# Designing a minibinder against SecB

The target was SecB, a protein-export chaperone, from a bacterium of the PVC group.

Target sequence: MKRSPLQLENYFITALNVTANRDYNPQQGGELKDEGLEIEPYFTPKADSPRSWQVILHIQLQSASGRNVPYYFMVEIVGFFTVSESYPDDKIEWLVRTNATSVLYSTAREILRNTMAQGPFSPLLLPTASFYLPETFKMLEKNEEKG

Starting binder, 70 residues: MRERQLPGLSEEQSREAYREVRERKREFERNYGPIAISILETDPDGTVRLILRNSDGVEEAFERKFPPRR

A model of the two together, with the target as the first chain:
């Protein structure tokens, strides 16, 4: 086994909410297929250590969605990562954005599953997701004329 | 969705970013149906990225860089 150039040094949860859906109909649902999962990662390098990063991951499935899922939830997890000194400088940010997010997402999946295990319905499992960045982004033009 | 001040953006820039996010989400849903996953990434340098995916594998990605505050 080869050590990853990205290491998780510590993490903690800053917010956790899980609410059972009293109107859940198990005959018609249970998959996160079209549920509007919202993911917000935040990446901050340390001022004096560009190879040390704080990553905050906010994941939610809001009750306002009205989806037929057994639980609505919000979790916010904070991770502290280091990048190996031998890793190329120009690839550090890409590594953090893709791999650190995936690490925290997988950790959040297990936290949510264990929390939901205490509830009235079978746990809802976060789907496997790729945080690989698209090769191209559509640049949004600054609006010159906006009401 | 709760609007927050985004890292690297002023309060006014954050409101504009969320307005753009809502517009892109509405347009995506109009063209491709319900959003399965939305990812909003914000950099300390003022770059905002939005990635939208539906359950059929359609993906759109948008980026806007807001000027840094002096």
């Amino acid at each position: 086994m080869k050590r990853s150039p990205l290491q998780l040094e510590n993490y903690f949860i800053t917010a956790l909410n899980v609410t059972a859906n009293r109107d859940y109909n198990p005959q018609q649902g249970g998959e996160l297929k079209d549920e509007g999962l919202e993911i917000e990662p935040y990446f901050t390098p340390k001022a004096d250590s560009p190879r040390s990063w704080q990553v905050i991951l906010h994941i939610q499935l809001q009750s306002a969605s009205g989806r037929n899922v057994p639980y609505y939830f919000m979790v916010e997890i904070v991770g502290f990562f280091t990048v190996s000194e031998s890793y190329p400088d120009d690839k550090i940010e890409w590594l953090v954005r893709t791999n650190a997010t995936s690490v925290l997402y997988s950790t959040a999946r297990e936290i949510l599953r264990n929390t939901m295990a205490q509830g009235p319905f079978s746990p809802l499992l976060l789907p496997t997701a790729s945080f690989y960045l698209p090769e191209t982004f559509k640049m949004l033009e600054k609006n010159e004329e906006k009401g | 969705m709760r609007e927050r001040q985004l890292p690297g953006l002023s309060e006014e820039q954050s409101r504009e970013a969320y307005r753009e996010v809502r517009e892109r989400k509405r347009e995506f849903e109009r063209n491709y149906g319900p959003i399965a996953i939305s990812i909003l990434e914000t950099d300390p340098d003022g770059t905002v990225r939005l990635i939208l995916r539906n359950s059929d594998g359609v993906e759109e990605a948008f980026e806007r860089k807001f000027p840094p505050r002096r």

The site centred on a target strand, Leu37 to Pro45, and a loop, Ser130 to Glu141, with helical Glu93 and Arg97 nearby. The binder's first strand paired with the target strand, while its other strands and its helix met the loop.

All structures and effects described here came from computation, and none was confirmed by experiment. Each candidate added mutations to the working design, the best binder up to that point.

## Candidate 1: P7D+E41D

Binder Pro7 rested on target Tyr42, while binder Glu41 lay against target Pro41 and Phe43 and formed a salt bridge with Arg97. Against the starting design, the variant was predicted to lose on affinity and was dropped. Asp7 only grazed target Tyr42, and the shorter Asp41 kept the bridge but left Phe43. Either loss of aromatic contact could have been responsible.

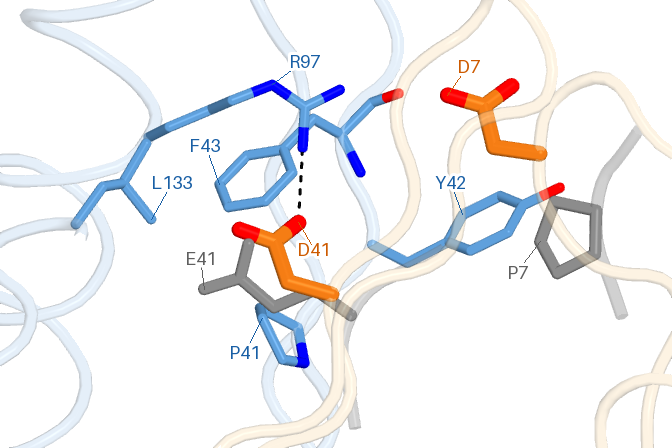
P7D+E41D near target Pro41, Tyr42, Phe43 and Arg97, with old side chains gray, new ones orange and target residues blue. Here and below, any dashes link polar atoms that lie close in one sampled model; the text counts only contacts that most of the models share.

## Candidate 2: Y18R+T42V

Binder Tyr18, in the helix, hardly reached target Glu40, and binder Thr42 skimmed target Pro41 to Phe43. The variant behaved as an improved binder in the model and became the working design. Arg18 formed a salt bridge with target Glu40, while Val42 remained marginal. Charge pairing was the likelier explanation, although the mutations arrived together.

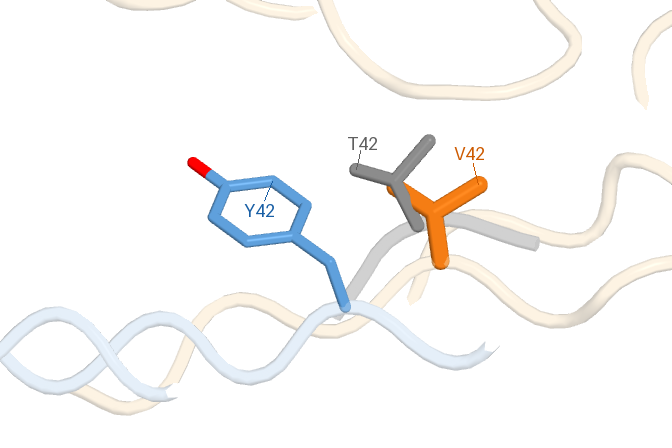
T42V beside target Tyr42.

## Candidate 3: I37L+A61E

Binder Ile37 contacted target Leu37. Binder Ala61 sat against target Pro134 and Phe137, hydrogen-bonding to the Lys138 backbone. When these mutations were introduced, predicted binding became far looser, and they were discarded. No reliable pose emerged. A carboxylate may have suited that nonpolar patch poorly, but Leu37 in the binder could also have contributed.

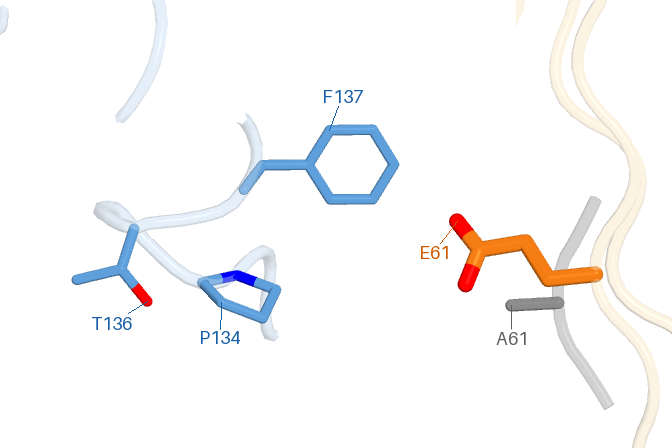
A61E near target Pro134, Thr136 and Phe137.

## Candidate 4: A36P

Binder Ala36, just before the first strand, made backbone hydrogen bonds with target Gly36 and Leu37. Against the working design, A36P lost heavily on predicted affinity and was set aside. Pro36 touched target Lys33 and Asp34 but lost the Gly36 bond, and distant contacts with target Met139 to Glu141 weakened. Proline cannot donate a backbone hydrogen bond, which may have mattered here.

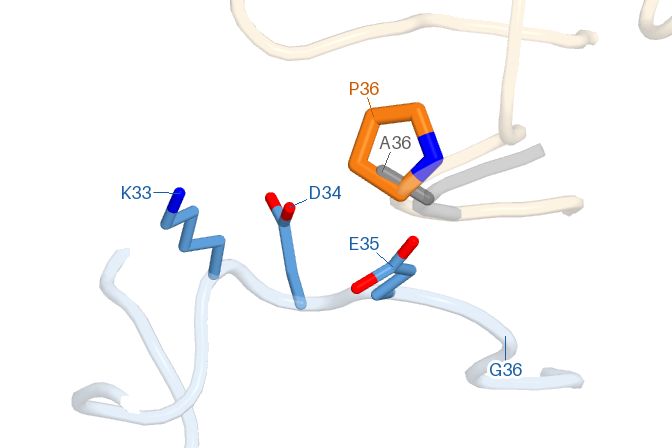
A36P beside target Lys33 to Gly36.

## Candidate 5: A36P+P44S

The same mutation of Ala36 was combined with one at binder Pro44, which lay against target Pro45 and Trp53. The pair behaved as an improved binder in the prediction, and both mutations were carried forward. Pro36 again lacked the Gly36 bond, but Ser44 bonded to the backbone of target Phe43 and contacted Thr44. Binder Arg4 also gained target Glu40 and His58. Only P44S separated this candidate from the previous one, so serine made the difference in this background, probably by extending the strand pairing.

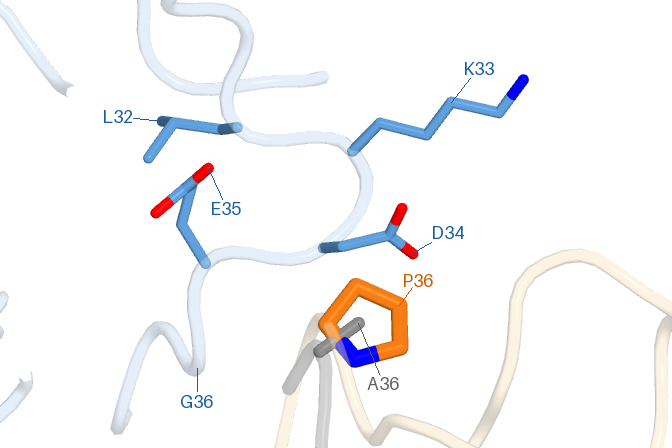
A36P beside target Leu32 to Gly36.

## Candidate 6: L6R+D43K

Binder Leu6 brushed target Glu40, and binder Asp43 formed a salt bridge with target Arg97. With these mutations, modelled binding was much looser, so neither was kept. Arg6 paired with target Glu40, but binder Arg4 and Arg18 lost their bridges to it. Lys43 paired with target Glu93 yet sat near the like-charged Arg97. The new bridges apparently cost more than they returned.

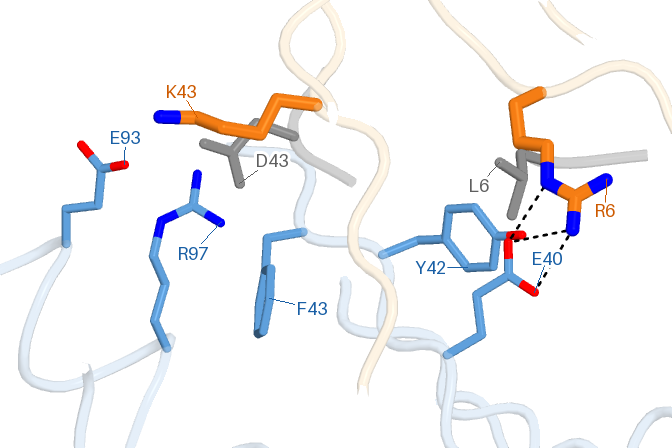
L6R+D43K among target Glu40, Glu93 and Arg97.

## Candidate 7: F62I+E63D

In the third strand, binder Phe62 covered target Lys138 to Leu140, while binder Glu63 touched Phe137 and bonded to the Lys138 and Leu140 backbones. The variant was predicted to lose badly on affinity and was rejected. The model could not place it with confidence. Both side chains shrank, perhaps removing support for the target loop.

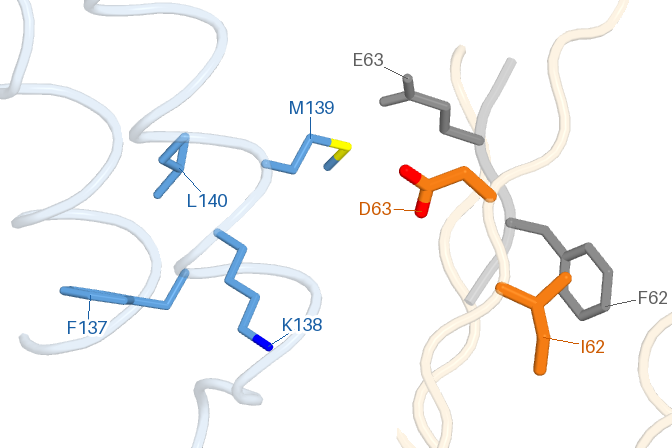
F62I+E63D beside target Phe137 to Leu140.

## Candidate 8: R2F+R64N

Binder Arg2 had no stable partner, whereas binder Arg64 lay along target Leu140 and formed a salt bridge with Glu141. The variant behaved as a severely compromised binder in the model and was dropped. Asn64 retained only Leu140. Phe2 settled on target His58, while binder Arg4 lost both His58 and Glu40. Either disruption could explain the decline.

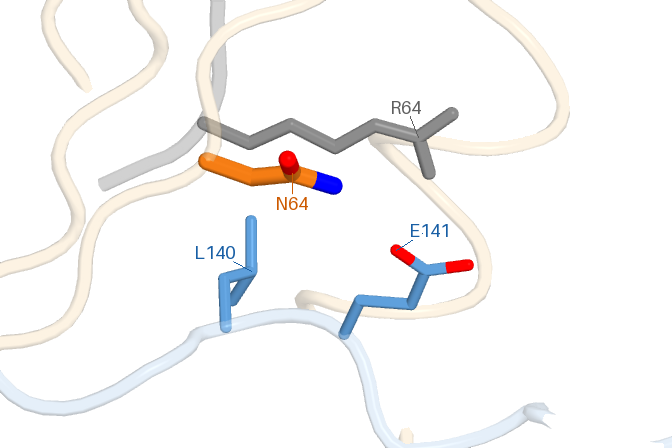
R64N beside target Leu140 and Glu141.

## Candidate 9: E41D+S44N

Binder Glu41 still met target Pro41, Phe43 and Arg97, and binder Ser44 met target Phe43 and Thr44. These mutations made predicted binding far looser and were not retained. No trustworthy pose was available to explain why. E41D had now appeared in two losing pairs, which cast suspicion on it without isolating it.

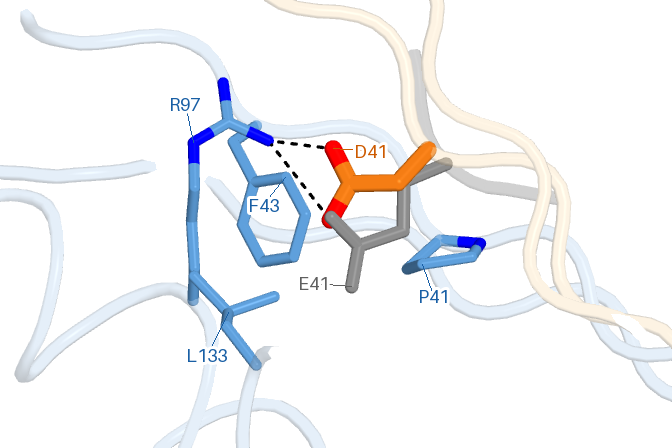
E41D near target Pro41, Phe43 and Arg97.

## Candidate 10: K25R

Binder Lys25, in the helix, formed a salt bridge with target Glu38. Against the working design, K25R lost heavily on computed affinity, and lysine stayed. Arg25 kept the bridge but approached the positive target Arg67, while binder Arg24 lost its hold on target Met139 and Leu140. Repulsion may have shifted the helix, even though the mutation conserved charge.

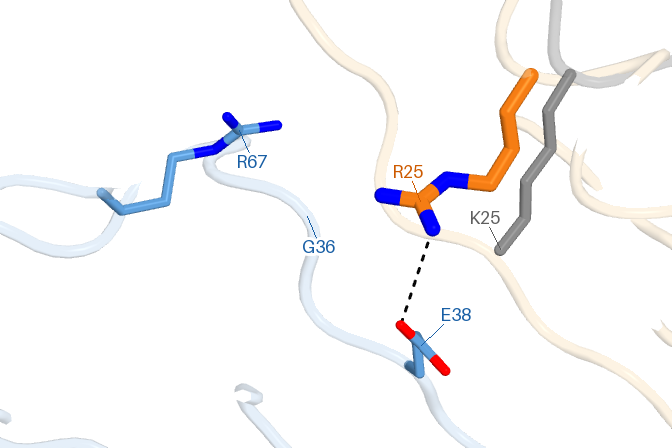
K25R near target Gly36, Glu38 and Arg67.

## Candidate 11: S44L

Binder Ser44 bonded to the backbone of target Phe43 and touched Thr44. S44L behaved as a much poorer binder in the prediction and was discarded. Leu44 contacted target Pro45 instead, and the backbone bond was lost, along with that between binder Val42 and target Pro41. A small residue seemed to let the strands stay paired.

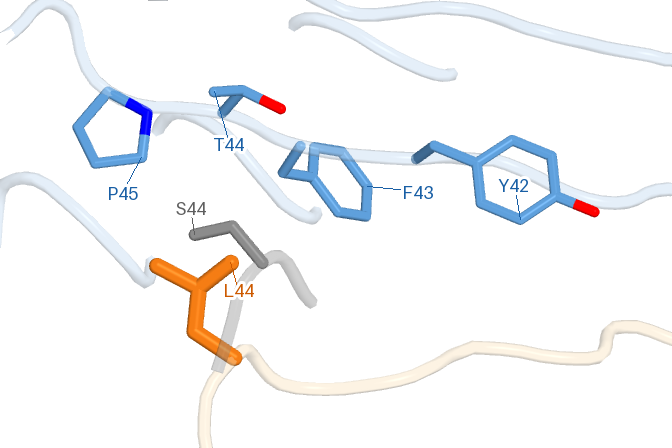
S44L beside target Tyr42 to Pro45.

## Candidate 12: L40Q+E60K

Binder Leu40 bonded to the backbone of target Ile39 and leaned on Glu40, while binder Glu60 paired with target Lys138. With these mutations, expected binding loosened greatly, and both were rejected. The pose was too uncertain to read. Lys60 plausibly turned attraction into repulsion, but the loss of leucine's nonpolar surface could also have mattered.

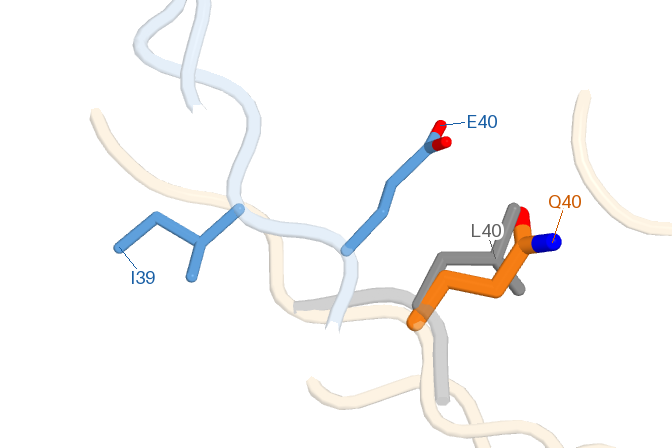
L40Q beside target Ile39 and Glu40.

## Candidate 13: R2Y+V42Y

Binder Arg2 lacked a steady contact. Binder Val42 bonded to the backbones of target Pro41 and Phe43 and touched Tyr42. The variant lost by a wide margin on predicted affinity and was dropped. Tyr2 found a target patch including Phe12, Ile56 and Phe80, but binder Arg4 left Glu40 and His58, and the binder's new Tyr42 lacked the backbone bonds. The added aromatic contacts apparently could not replace these interactions.

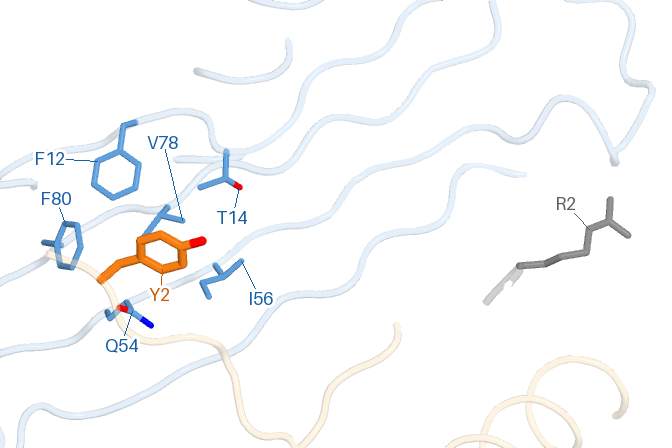
R2Y near target Phe12, Ile56, Val78 and Phe80, with the old binder laid onto the new pose.

## Candidate 14: V42T

This mutation restored the starting residue in place of binder Val42, which paired with target Pro41 and Phe43 and touched Tyr42. V42T behaved as an improved binder in the model and became the working design. Thr42 kept the backbone bonds and gave up the contact with target Tyr42, so the contacts did not explain the gain. The result strengthened the inference that Y18R had driven candidate 2.

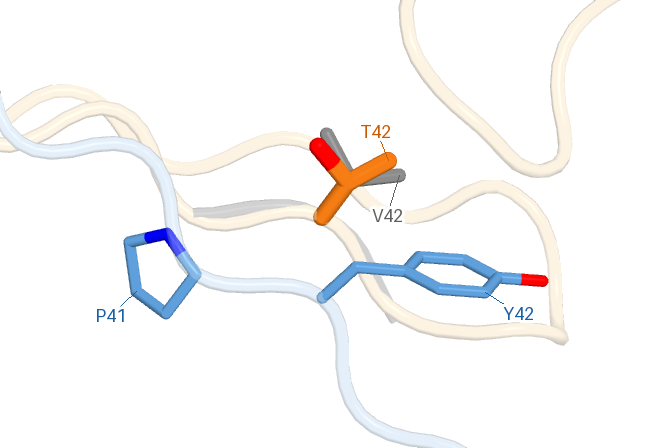
V42T beside target Pro41 and Tyr42.

## Candidate 15: R24M+A61M

Binder Arg24 lay against target Leu140 and hydrogen-bonded to its backbone, while binder Ala61 met target Pro134, Phe137 and Lys138. These mutations loosened predicted binding and were not kept. Met61 added contact with target Leu133, but Met24, with no side-chain donor, scarcely reached Leu140. That loss, or crowding at position 61, may have outweighed the addition.

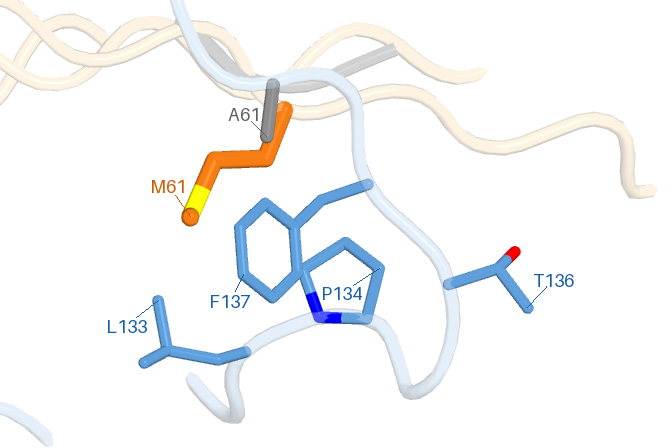
A61M near target Leu133, Pro134 and Phe137.

## Candidate 16: G8Y

Binder Gly8, in a loop, made only glancing contact with target Tyr42. Against the working design, G8Y lost heavily on modelled affinity and was rejected. Tyr8 hydrogen-bonded to target Thr44, while binder Ser44 lost both Thr44 and Phe43. The ring probably displaced the end of the paired strand.

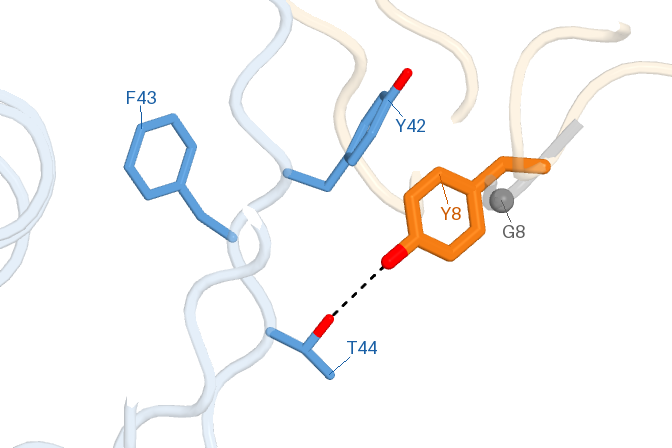
G8Y beside target Tyr42, Phe43 and Thr44.

## Candidate 17: I39F

Binder Ile39 nestled against target Pro41 and Phe131. I39F behaved as a badly compromised binder in the prediction, so isoleucine stayed. Phe39 kept those contacts and added target Ile39, but binder Arg53 lost its hydrogen bond to the target Ser130 backbone. The ring may have been too large for the space.

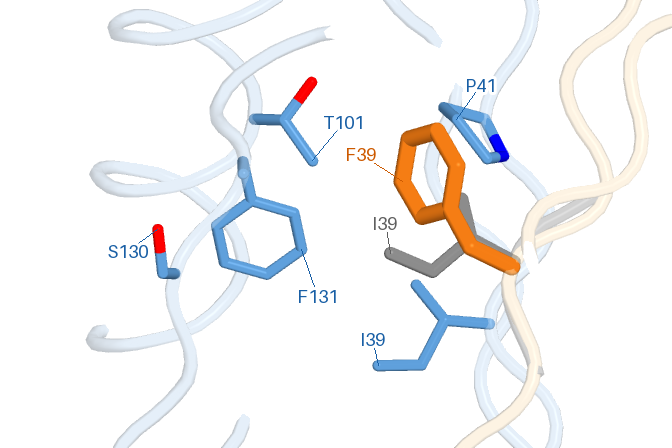
I39F among target Ile39, Pro41, Ser130 and Phe131.

## The final design

Candidate 14 was the best overall. It differed from the start by Y18R+A36P+P44S and was predicted to bind far better, with a confidently modelled interface.

Final sequence: MRERQLPGLSEEQSREARREVRERKREFERNYGPIPISILETDSDGTVRLILRNSDGVEEAFERKFPPRR

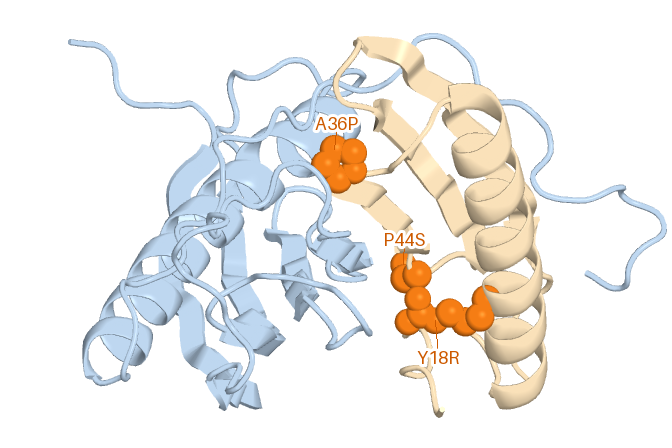
The final complex, with the target pale blue, the binder pale orange and side chains that differ from the start as orange spheres.

## What SecB wants from a binder

The predictions favored unbroken backbone pairing of binder positions 36 to 44 with target Gly36 to Phe43. Along that binder stretch, they preferred isoleucine to phenylalanine at 39, threonine at 42 and a small serine at 44. Pro36 succeeded only alongside Ser44 and was never shown to help.

The favored design also matched charges: binder Arg4 and Arg18 with target Glu40, binder Lys25 with Glu38, binder Glu41 and Asp43 with Arg97, and binder Glu60 with Lys138. It held the target loop around Phe137 and Leu140 through a compact Ala61, an aromatic Phe62 and the long side chains of Arg24, Glu63 and Arg64. Most of these preferences were less certain because the mutations came in pairs.

The predictions argued against bulk at binder positions 8, 39 and 44, against arginine near target Arg67, and against new contacts gained at the expense of strand pairing or the interactions of binder Arg4.